# Side-chain swaps in a minibinder against a Nitrospinota cytoplasmic protein

The starting design is a helical, 94-residue minibinder aimed at a cytoplasmic protein from a Nitrospinota bacterium.

Target: MSENATGSRPPYIPGTPEELDAVIAAPDNHEIVFENERVRVLRVTIQPGELEKEHTHKWESVFTIMSFPKLTYYNEKGEACAISEDRREGVPFWLGREGLHAVENHGDKPLEAIRVEIKD

Starting binder: MSLREAYRYLEENAERMSDEELAAFARRLRPLLKRVVPDRMASRVVANIVHYFGARMRLRNGPKADPERLRRFAERARRTALRAFREAVEAAEQ

The predicted pose of the binder on its target:
């Protein structure tokens, strides 16, 4: 089935207020599980049927998905964005900084992931 | 404008405010809140208004397959933003 996902991934805007950081704006979905001066490690969880509150990610990161349900990624304009087809459970991938976005879990299992943010 | 007046304005007008008006409202509200409530509470109010803004953007520009679902998300987002704001106003008045 052809996707209607035509949105562009949101660029991170320098000067974005700290209250829009993932751990502040979407705290139900972003738990800090380790932090030092070099990295911040988040456990990311989105339950079936849940939509995250809008948030940003100010640091580049390595993201590993352990449980990968059907998702919709909404950009800052509310448009659905394509999710890369090469993402697989257990396989880490690189994510750049992200502007304002929200993710919805349409599946029947939780999204569970580890995001290792690289502090600049 | 007092925080209580700002709350009533949003409560009465949110659905017909333009996107630009809502964004400007959130920007002006942030410093007012930070003077009178803890930073965590102020951040929660502003972030929830941003979430309501996002919900409106999804209704306008998002997938159209299940529009009633997106409307329900938007209504919840509006109520959540208003509740968080009212709680902050009440805290500031104590």
């Amino acid at each position: 089935m052809s996707e209607n996902a035509t949105g562009s991934r949101p660029p991170y805007i320098p000067g974005t207020p700290e209250e829009l950081d993932a751990v502040i704006a979407a705290p139900d979905n972003h738990e800090i599980v380790f932090e030092n001066e070099r990295v911040r490690v988040l456990r990311v969880t989105i339950q079936p049927g849940e939509l995250e509150k809008e948030h940003t990610h100010k640091w580049e990161s390595v993201f590993t998905i352990m449980s990968f349900p059907k998702l919709t990624y909404y950009n800052e304009k509310g448009e659905a964005c394509a999710i890369s087809e090469d993402r697989r459970e257990g396989v880490p991938f690189w994510l750049g900084r992200e502007g304002l976005h929200a993710v919805e879990n349409h599946g029947d299992k939780p999204l569970e992931a580890i995001r290792v943010e690289i502090k600049d | 404008m007092s925080l209580r007046e700002a709350y009533r304005y949003l409560e009465e007008n949110a659905e017909r405010m333009s996107d630009e008006e809502l964004a400007a409202f959130a920007r002006r509200l942030r410093p007012l809140l930070k003077r009178v409530v803890p930073d965590r509470m102020a951040s929660r109010v502003v972030a929830n208004i941003v979430h309501y803004f996002g919900a409106r953007m999804r209704l306008r520009n998002g997938p159209k397959a299940d529009p009633e679902r997106l409307r329900r998300f938007a209504e919840r987002a509006r109520r959540t933003a208003l509740r968080a704001f009212r709680e902050a106003v009440e805290a500031a008045e104590q």

Binder helix 3 supplies most of the interface, running from the target's E19 and L20, past K53 and E54, to the loop carrying K77 and G78. Helix 2 reaches target E19, while helix 4 meets L51 and E104. All structures and outcomes here are model predictions, untested by experiment.

Each variant is built on and compared with the current lead, initially the starting design. Swapped positions always belong to the binder.

## 1. Positions 48, 50 and 57

The swaps are N to T at position 48, V to L at 50 and M to R at 57. N48 hydrogen-bonds to target K53, V50 rests against L20 and L100, and M57 lies along K77. Predicted affinity is far lower. No reliable pose emerges, so the damage cannot be traced to one swap.

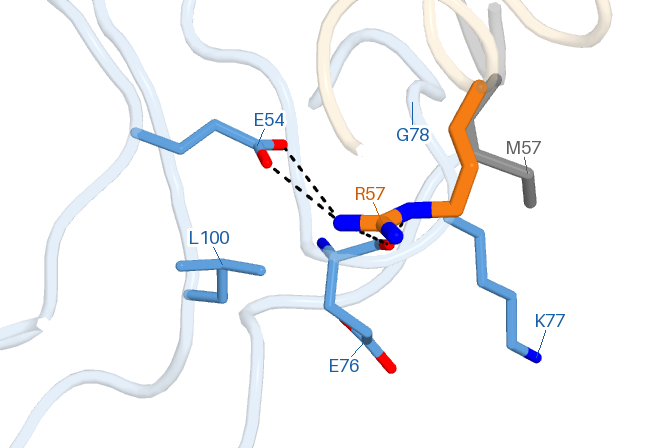
M to R at 57 near target E76, K77 and G78, with the old side chain gray, the new one orange and target residues blue. The close-ups each come from a single predicted structure, whose polar contacts are dashed; only those that persist from model to model count as bonds in the text.

## 2. Positions 51, 58 and 73

This variant takes H to Y at position 51, R to A at 58 and F to I at 73. H51 hydrogen-bonds to target E54, R58 forms a salt bridge with it, and F73 covers L51 and E104. The swaps are predicted to destabilize the complex severely. The binder's placement is uncertain, but changing both partners of E54 is a plausible cause.

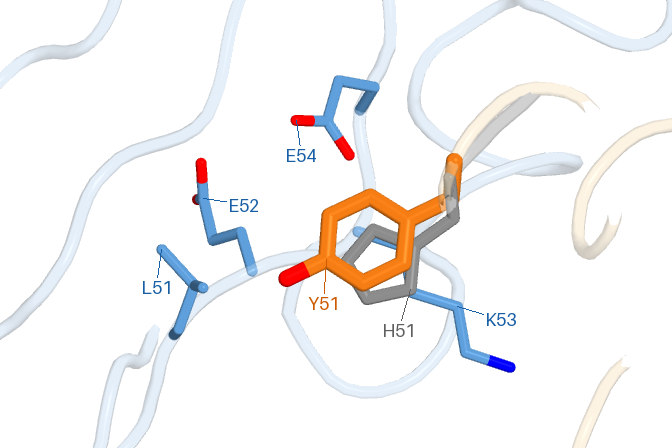
H to Y at 51, overlaid on the lead's pose beside target K53 and E54.

## 3. Positions 46, 50 and 63

Next come V to I at position 46, V to K at 50 and P to L at 63. V46 has no consistent partner, V50 meets the target's two leucines, and the loop residue P63 touches Y74 and A80. The variant comes out far behind in the prediction, with no dependable pose. Placing a charged lysine against leucines may be costly.

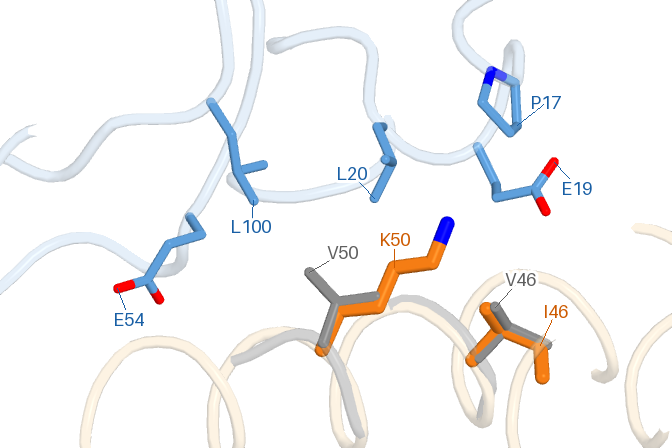
V to K at 50 and V to I at 46, overlaid on the lead's pose near target E19, L20 and L100.

## 4. Positions 47, 54 and 73

A to G at position 47 accompanies G to S at 54 and F to W at 73. A47 contacts target A25, the binder's G54 grazes target E54, and F73 sits on L51 and E104. Predicted affinity drops steeply, and the pose is unresolved. Glycine could loosen helix 3, or tryptophan could be too bulky.

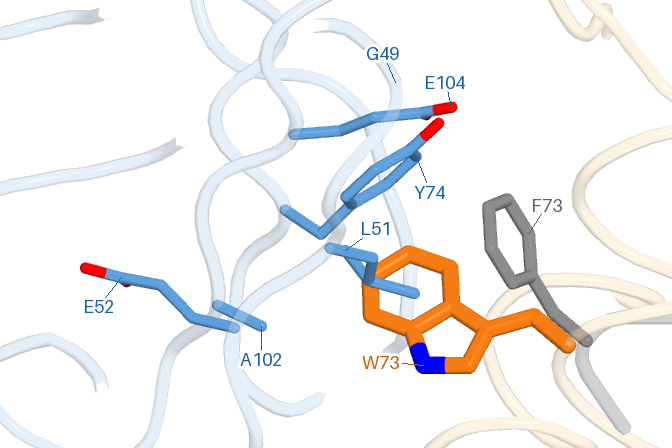
F to W at 73, overlaid on the lead's pose near target L51 and E104.

## 5. Positions 43, 51 and 54

Here the swaps are S to T at position 43, H to N at 51 and G to M at 54. S43 touches target E19, H51 engages K53 and E54, and G54 just reaches E54. In the prediction, this falls well behind, without a credible arrangement. Asparagine may be too short to replace histidine, and methionine may crowd its neighbors.

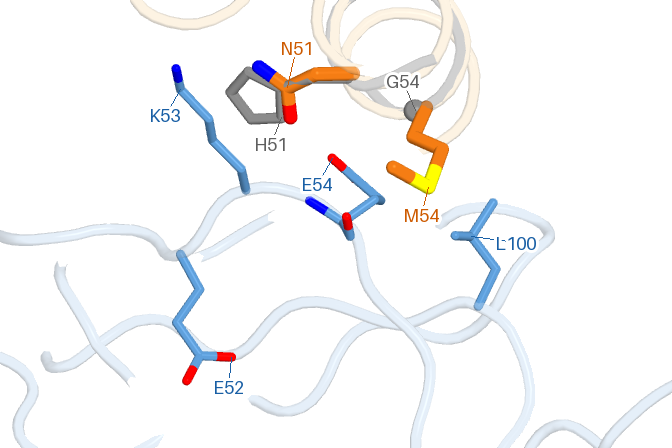
H to N at 51 and G to M at 54, overlaid on the lead's pose near target K53 and E54.

## 6. Positions 51 and 69

H to Y at position 51 returns, paired with R to L at 69. H51 hydrogen-bonds to target E54, and helix 4's R69 pairs with E104. The combination is predicted to destabilize the complex greatly. There is no trustworthy pose to inspect, though leucine cannot form a salt bridge and tyrosine needs more room than histidine.

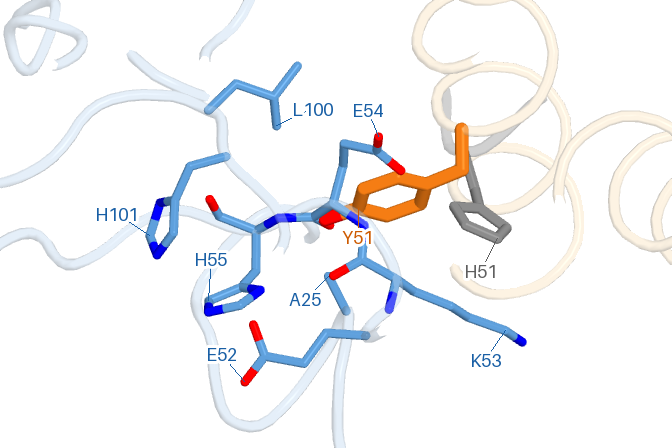
H to Y at 51, overlaid on the lead's pose among target A25, K53 and E54.

## 7. Positions 30, 43 and 63

This one has R to N at position 30, S to N at 43 and P to L at 63. R30 forms a salt bridge with target E19, S43 touches the same glutamate, and P63 meets Y74 and A80. Predicted affinity is much lower, and the binder finds no clear placement. Losing the charge pair or proline's loop rigidity could each contribute.

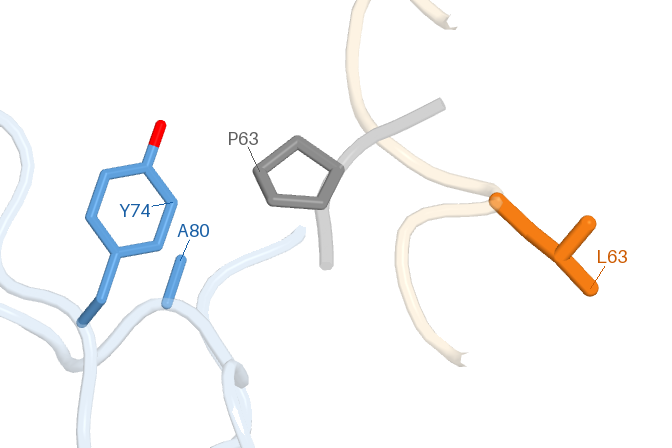
P to L at 63, overlaid on the lead's pose beside target Y74 and A80.

## 8. Positions 50, 57 and 62

V to F at position 50 joins M to R at 57 and G to L at 62. V50 contacts target L20 and L100, M57 contacts K77, and G62 brushes G78. The prediction puts this variant far behind and gives no firm pose. Phenylalanine may overfill valine's space, and the loop may need glycine's backbone freedom.

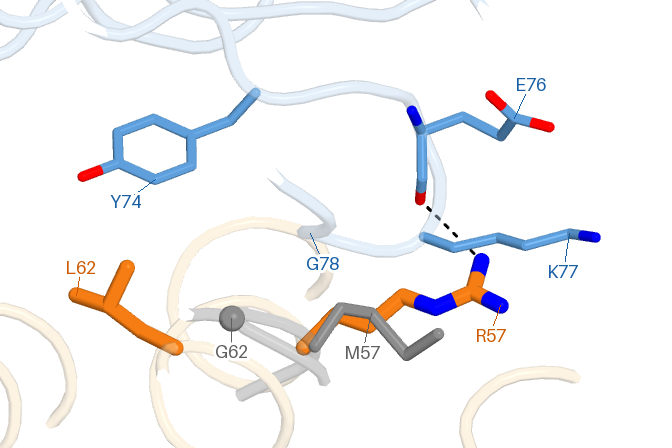
M to R at 57 and G to L at 62 near target E76, K77 and G78.

## 9. Positions 43 and 73

The swaps are S to A at position 43, which touches target E19, and F to Q at 73, which lies on L51 and E104. Predicted affinity is higher, and this becomes the current lead. A43 keeps the E19 contact, Q73 hydrogen-bonds to E104, and binder R30 now also reaches target P17. An amide may suit the glutamate better than a phenyl ring, while alanine favors a helix; either could explain the gain.

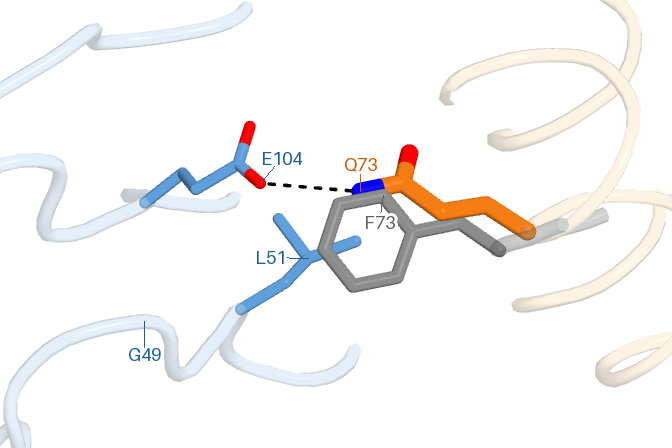
F to Q at 73 beside target L51 and E104.

## 10. Positions 51 and 57

H to T at position 51 is tried with M to Y at 57. The old residues touch target K53 and E54, and K77, respectively. The pair is predicted to destabilize the complex heavily, leaving the pose undetermined. Threonine, short and branched, probably cannot reproduce histidine's reach.

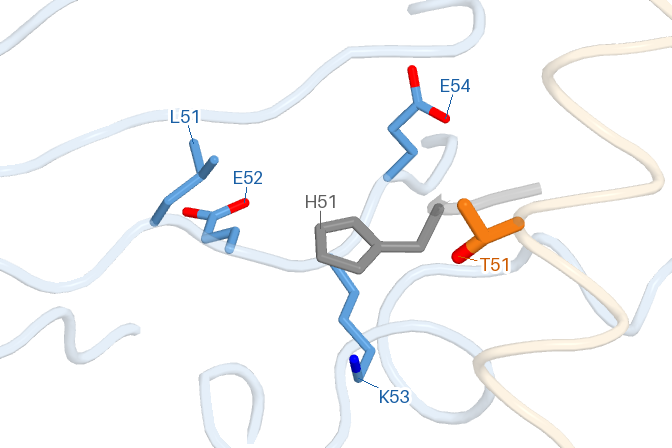
H to T at 51 near target K53 and E54.

## 11. Positions 34, 58 and 73

This variant carries K to V at position 34, R to K at 58 and Q to L at 73. In the lead, K34 pairs with target E19, R58 pairs with E54 while touching Y74 and G78, and Q73 hydrogen-bonds to E104. It comes out far behind in the prediction.

V34 loses steady contact and L73 only skims the surface. K58 keeps the salt bridge and Y74 contact but trades G78 for L51, and binder G62 loses a backbone hydrogen bond to G78. These scattered polar losses may add up.

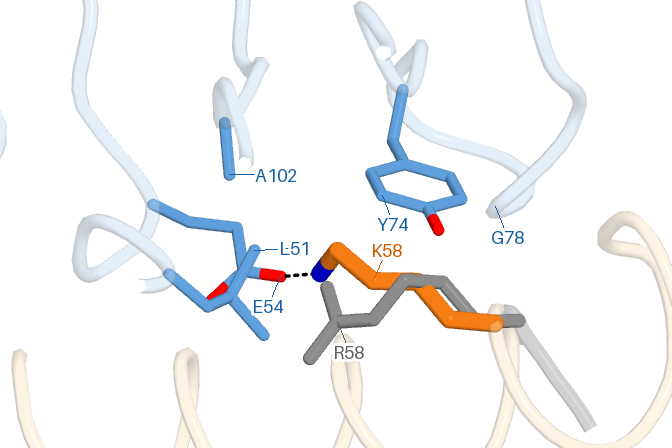
R to K at 58 among target L51, E54, Y74 and G78.

## 12. Positions 34, 51 and 73

Now the swaps are K to T at position 34, H to D at 51 and Q to H at 73, replacing polar partners of target E19, E54 and E104, respectively. Predicted affinity falls sharply. The binder shifts, all of those bonds disappear, and R30 no longer lies against E19. D51 still touches target K53, but its negative charge probably sits badly near E54.

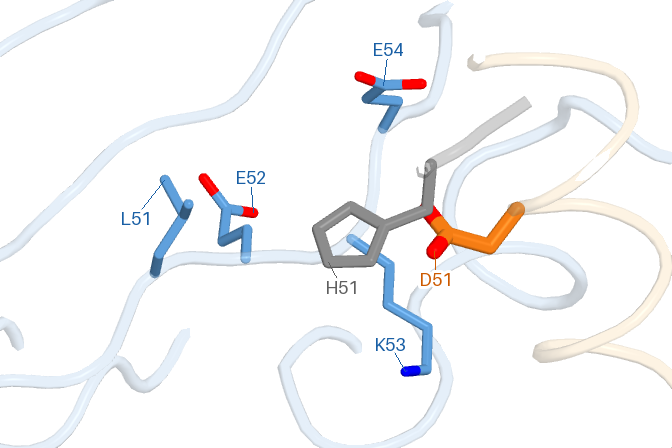
H to D at 51 beside target K53 and E54.

## 13. Positions 70, 77 and 94

L to F at position 70 and A to R at 77, both in helix 4, come with Q to R at 94, the C-terminus. None of the old residues has a steady target contact. The set is predicted to stabilize the complex and becomes the current lead.

F70 rests on target Y74, and binder R77 forms a salt bridge with E54, while R94 stays uninvolved. H51 now lies against E54 and hydrogen-bonds to its backbone instead of its side chain. The new aromatic contact and charge pair likely outweigh what is lost: A47's contact with target A25 and N48's bond to K53.

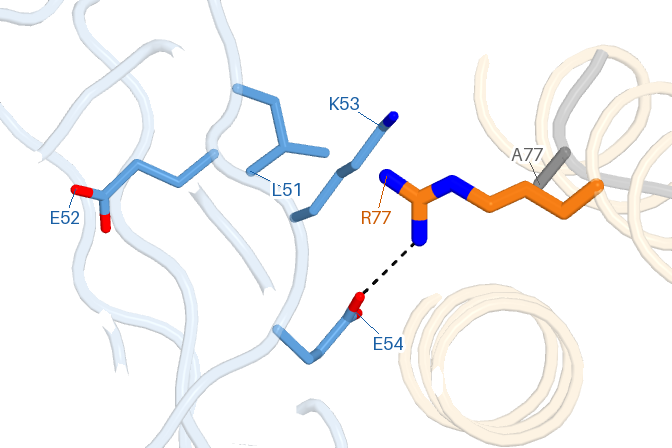
A to R at 77 near target K53 and E54.

## 14. Positions 34, 54 and 67

The swaps are K to R at position 34, G to S at 54 and P to A at 67. K34 pairs with target E19, G54 grazes E54, and P67 has no regular partner. Predicted affinity is essentially unchanged, so the lead stays. R34 preserves the salt bridge, S54 touches E54, and A67 stays clear. Binder P63 gains target A80 while R30 loses P17, perhaps an even trade.

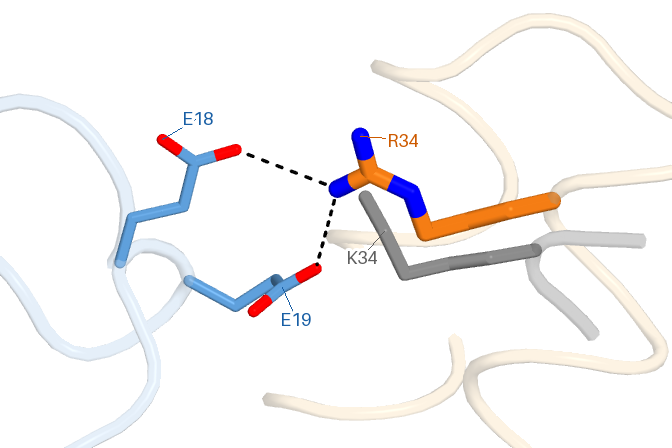
K to R at 34 beside target E18 and E19.

## 15. Positions 57 and 73

M to R at position 57 is combined with Q to M at 73. M57 lies along target K77, and Q73 by now only brushes L51. The variant comes out about level in the prediction and is not kept. R57 retains K77 and hydrogen-bonds to the E76 backbone, while M73 settles on L51, without evident benefit. Arginine is tolerated here, suggesting that other swaps drove the losses in variants 1 and 8.

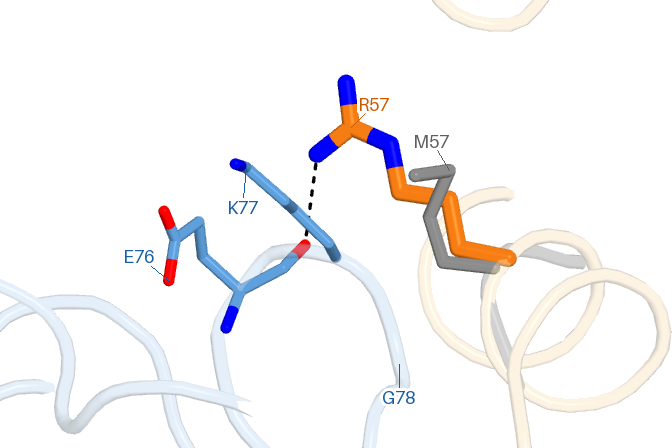
M to R at 57 beside target E76, K77 and G78.

## 16. Positions 50, 62 and 63

V to S at position 50 goes with G to R at 62 and P to L at 63. V50 contacts target L20 and L100, G62 bonds backbone-to-backbone with G78, and P63 sits on Y74. Predicted affinity is far lower, with no convincing pose. Serine offers leucines little nonpolar surface, and replacing the glycine-proline pair may reshape the loop.

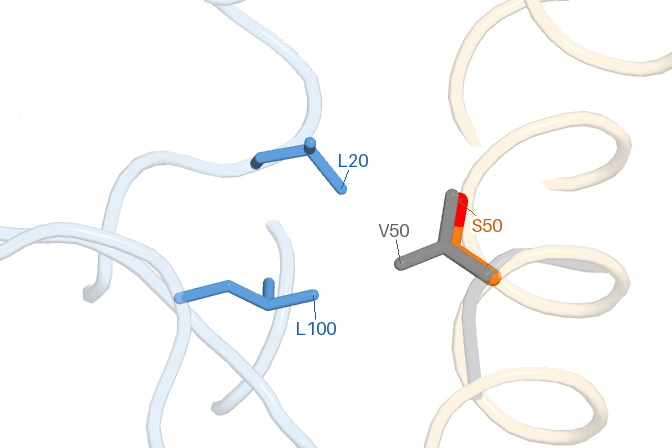
V to S at 50, overlaid on the lead's pose near target L20 and L100.

## 17. Positions 47, 53 and 57

Within helix 3, the swaps are A to P at position 47, F to R at 53 and M to L at 57. A47 lightly touches target E19 and L20, F53 skims E76, and M57 contacts K77. This comes out ahead in the prediction and becomes the current lead.

P47 sits more fully against E19 and L20, R53 still only skims E76, and L57 keeps K77. Binder K34 and A43 lose their E19 contacts. Proline usually strains a helix, but its ring may fill this space well; the contacts alone do not settle the cause.

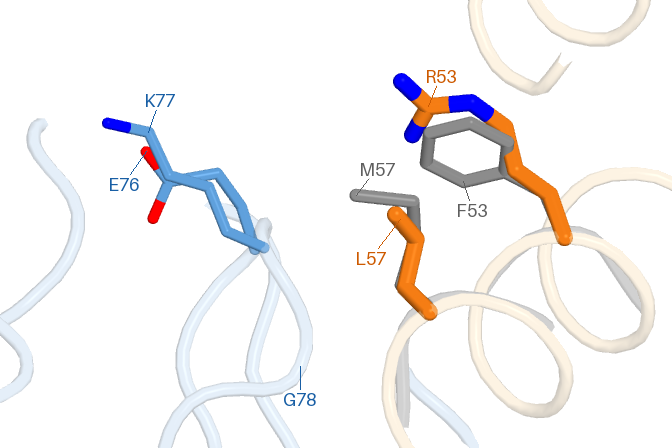
M to L at 57 and F to R at 53 near target E76, K77 and G78.

## 18. Positions 51, 61 and 77

This variant has H to D at position 51, N to H at 61 and R to L at 77. H51 touches target A25, K53 and E54, N61 hydrogen-bonds to the K77 backbone, and R77 pairs with E54. The swaps are predicted to destabilize the complex strongly.

D51 keeps the E54 backbone bond and gains a salt bridge with K53, but brings like charges together at E54. H61 barely reaches the target, L77 disengages, and R69 loses a hydrogen bond to target Y74. Renewed contacts from P47 to target A25 and N48 to K53 apparently cannot offset the repulsion and lost bonds.

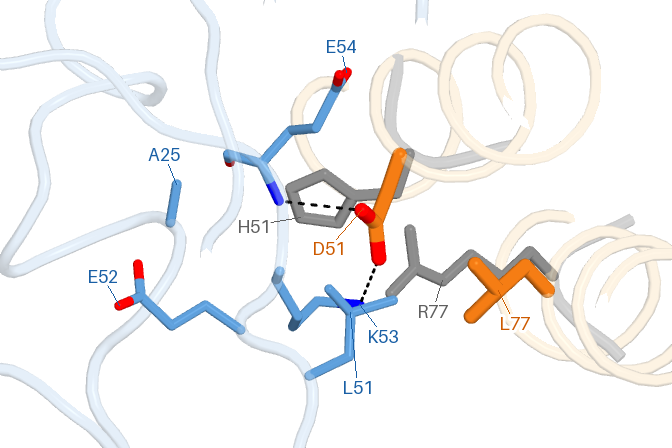
H to D at 51 and R to L at 77 near target K53 and E54.

## What the predictions favor

Variant 17 is the best design, carrying the swaps from variants 9, 13 and 17. Its modelled interface is confident, and its predicted affinity is far higher than the starting design's.

Final binder: MSLREAYRYLEENAERMSDEELAAFARRLRPLLKRVVPDRMAARVVPNIVHYRGARLRLRNGPKADPERFRRQAERRRRTALRAFREAVEAAER

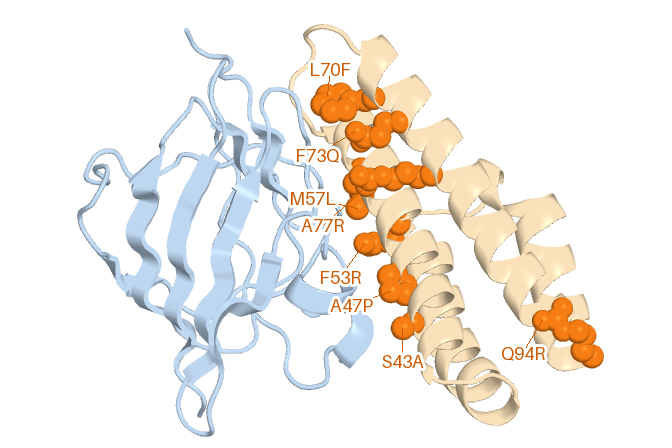
The final complex, with the target pale blue, the binder pale orange and side chains that differ from the start as orange spheres.

The predictions favor positive charges facing the target's glutamates: binder R30 at E19, R58 and R77 at E54, and R69 at E104. Nonpolar contacts lie between them, with compact P47 and V50 at target L20, V50 also at L100, L57 along K77, and P63 and F70 on Y74. Binder H51, N61 and G62 hydrogen-bond to the target's backbone at E54, K77 and G78. Positions 34, 54, 57 and 73 accept some alternatives.

Avoid placing an acid beside target E54 or removing the arginines. Be wary, too, of replacing V50, H51 or the G62-P63 pair: every variant that does so falls far behind in the prediction, although none changes one of these positions alone.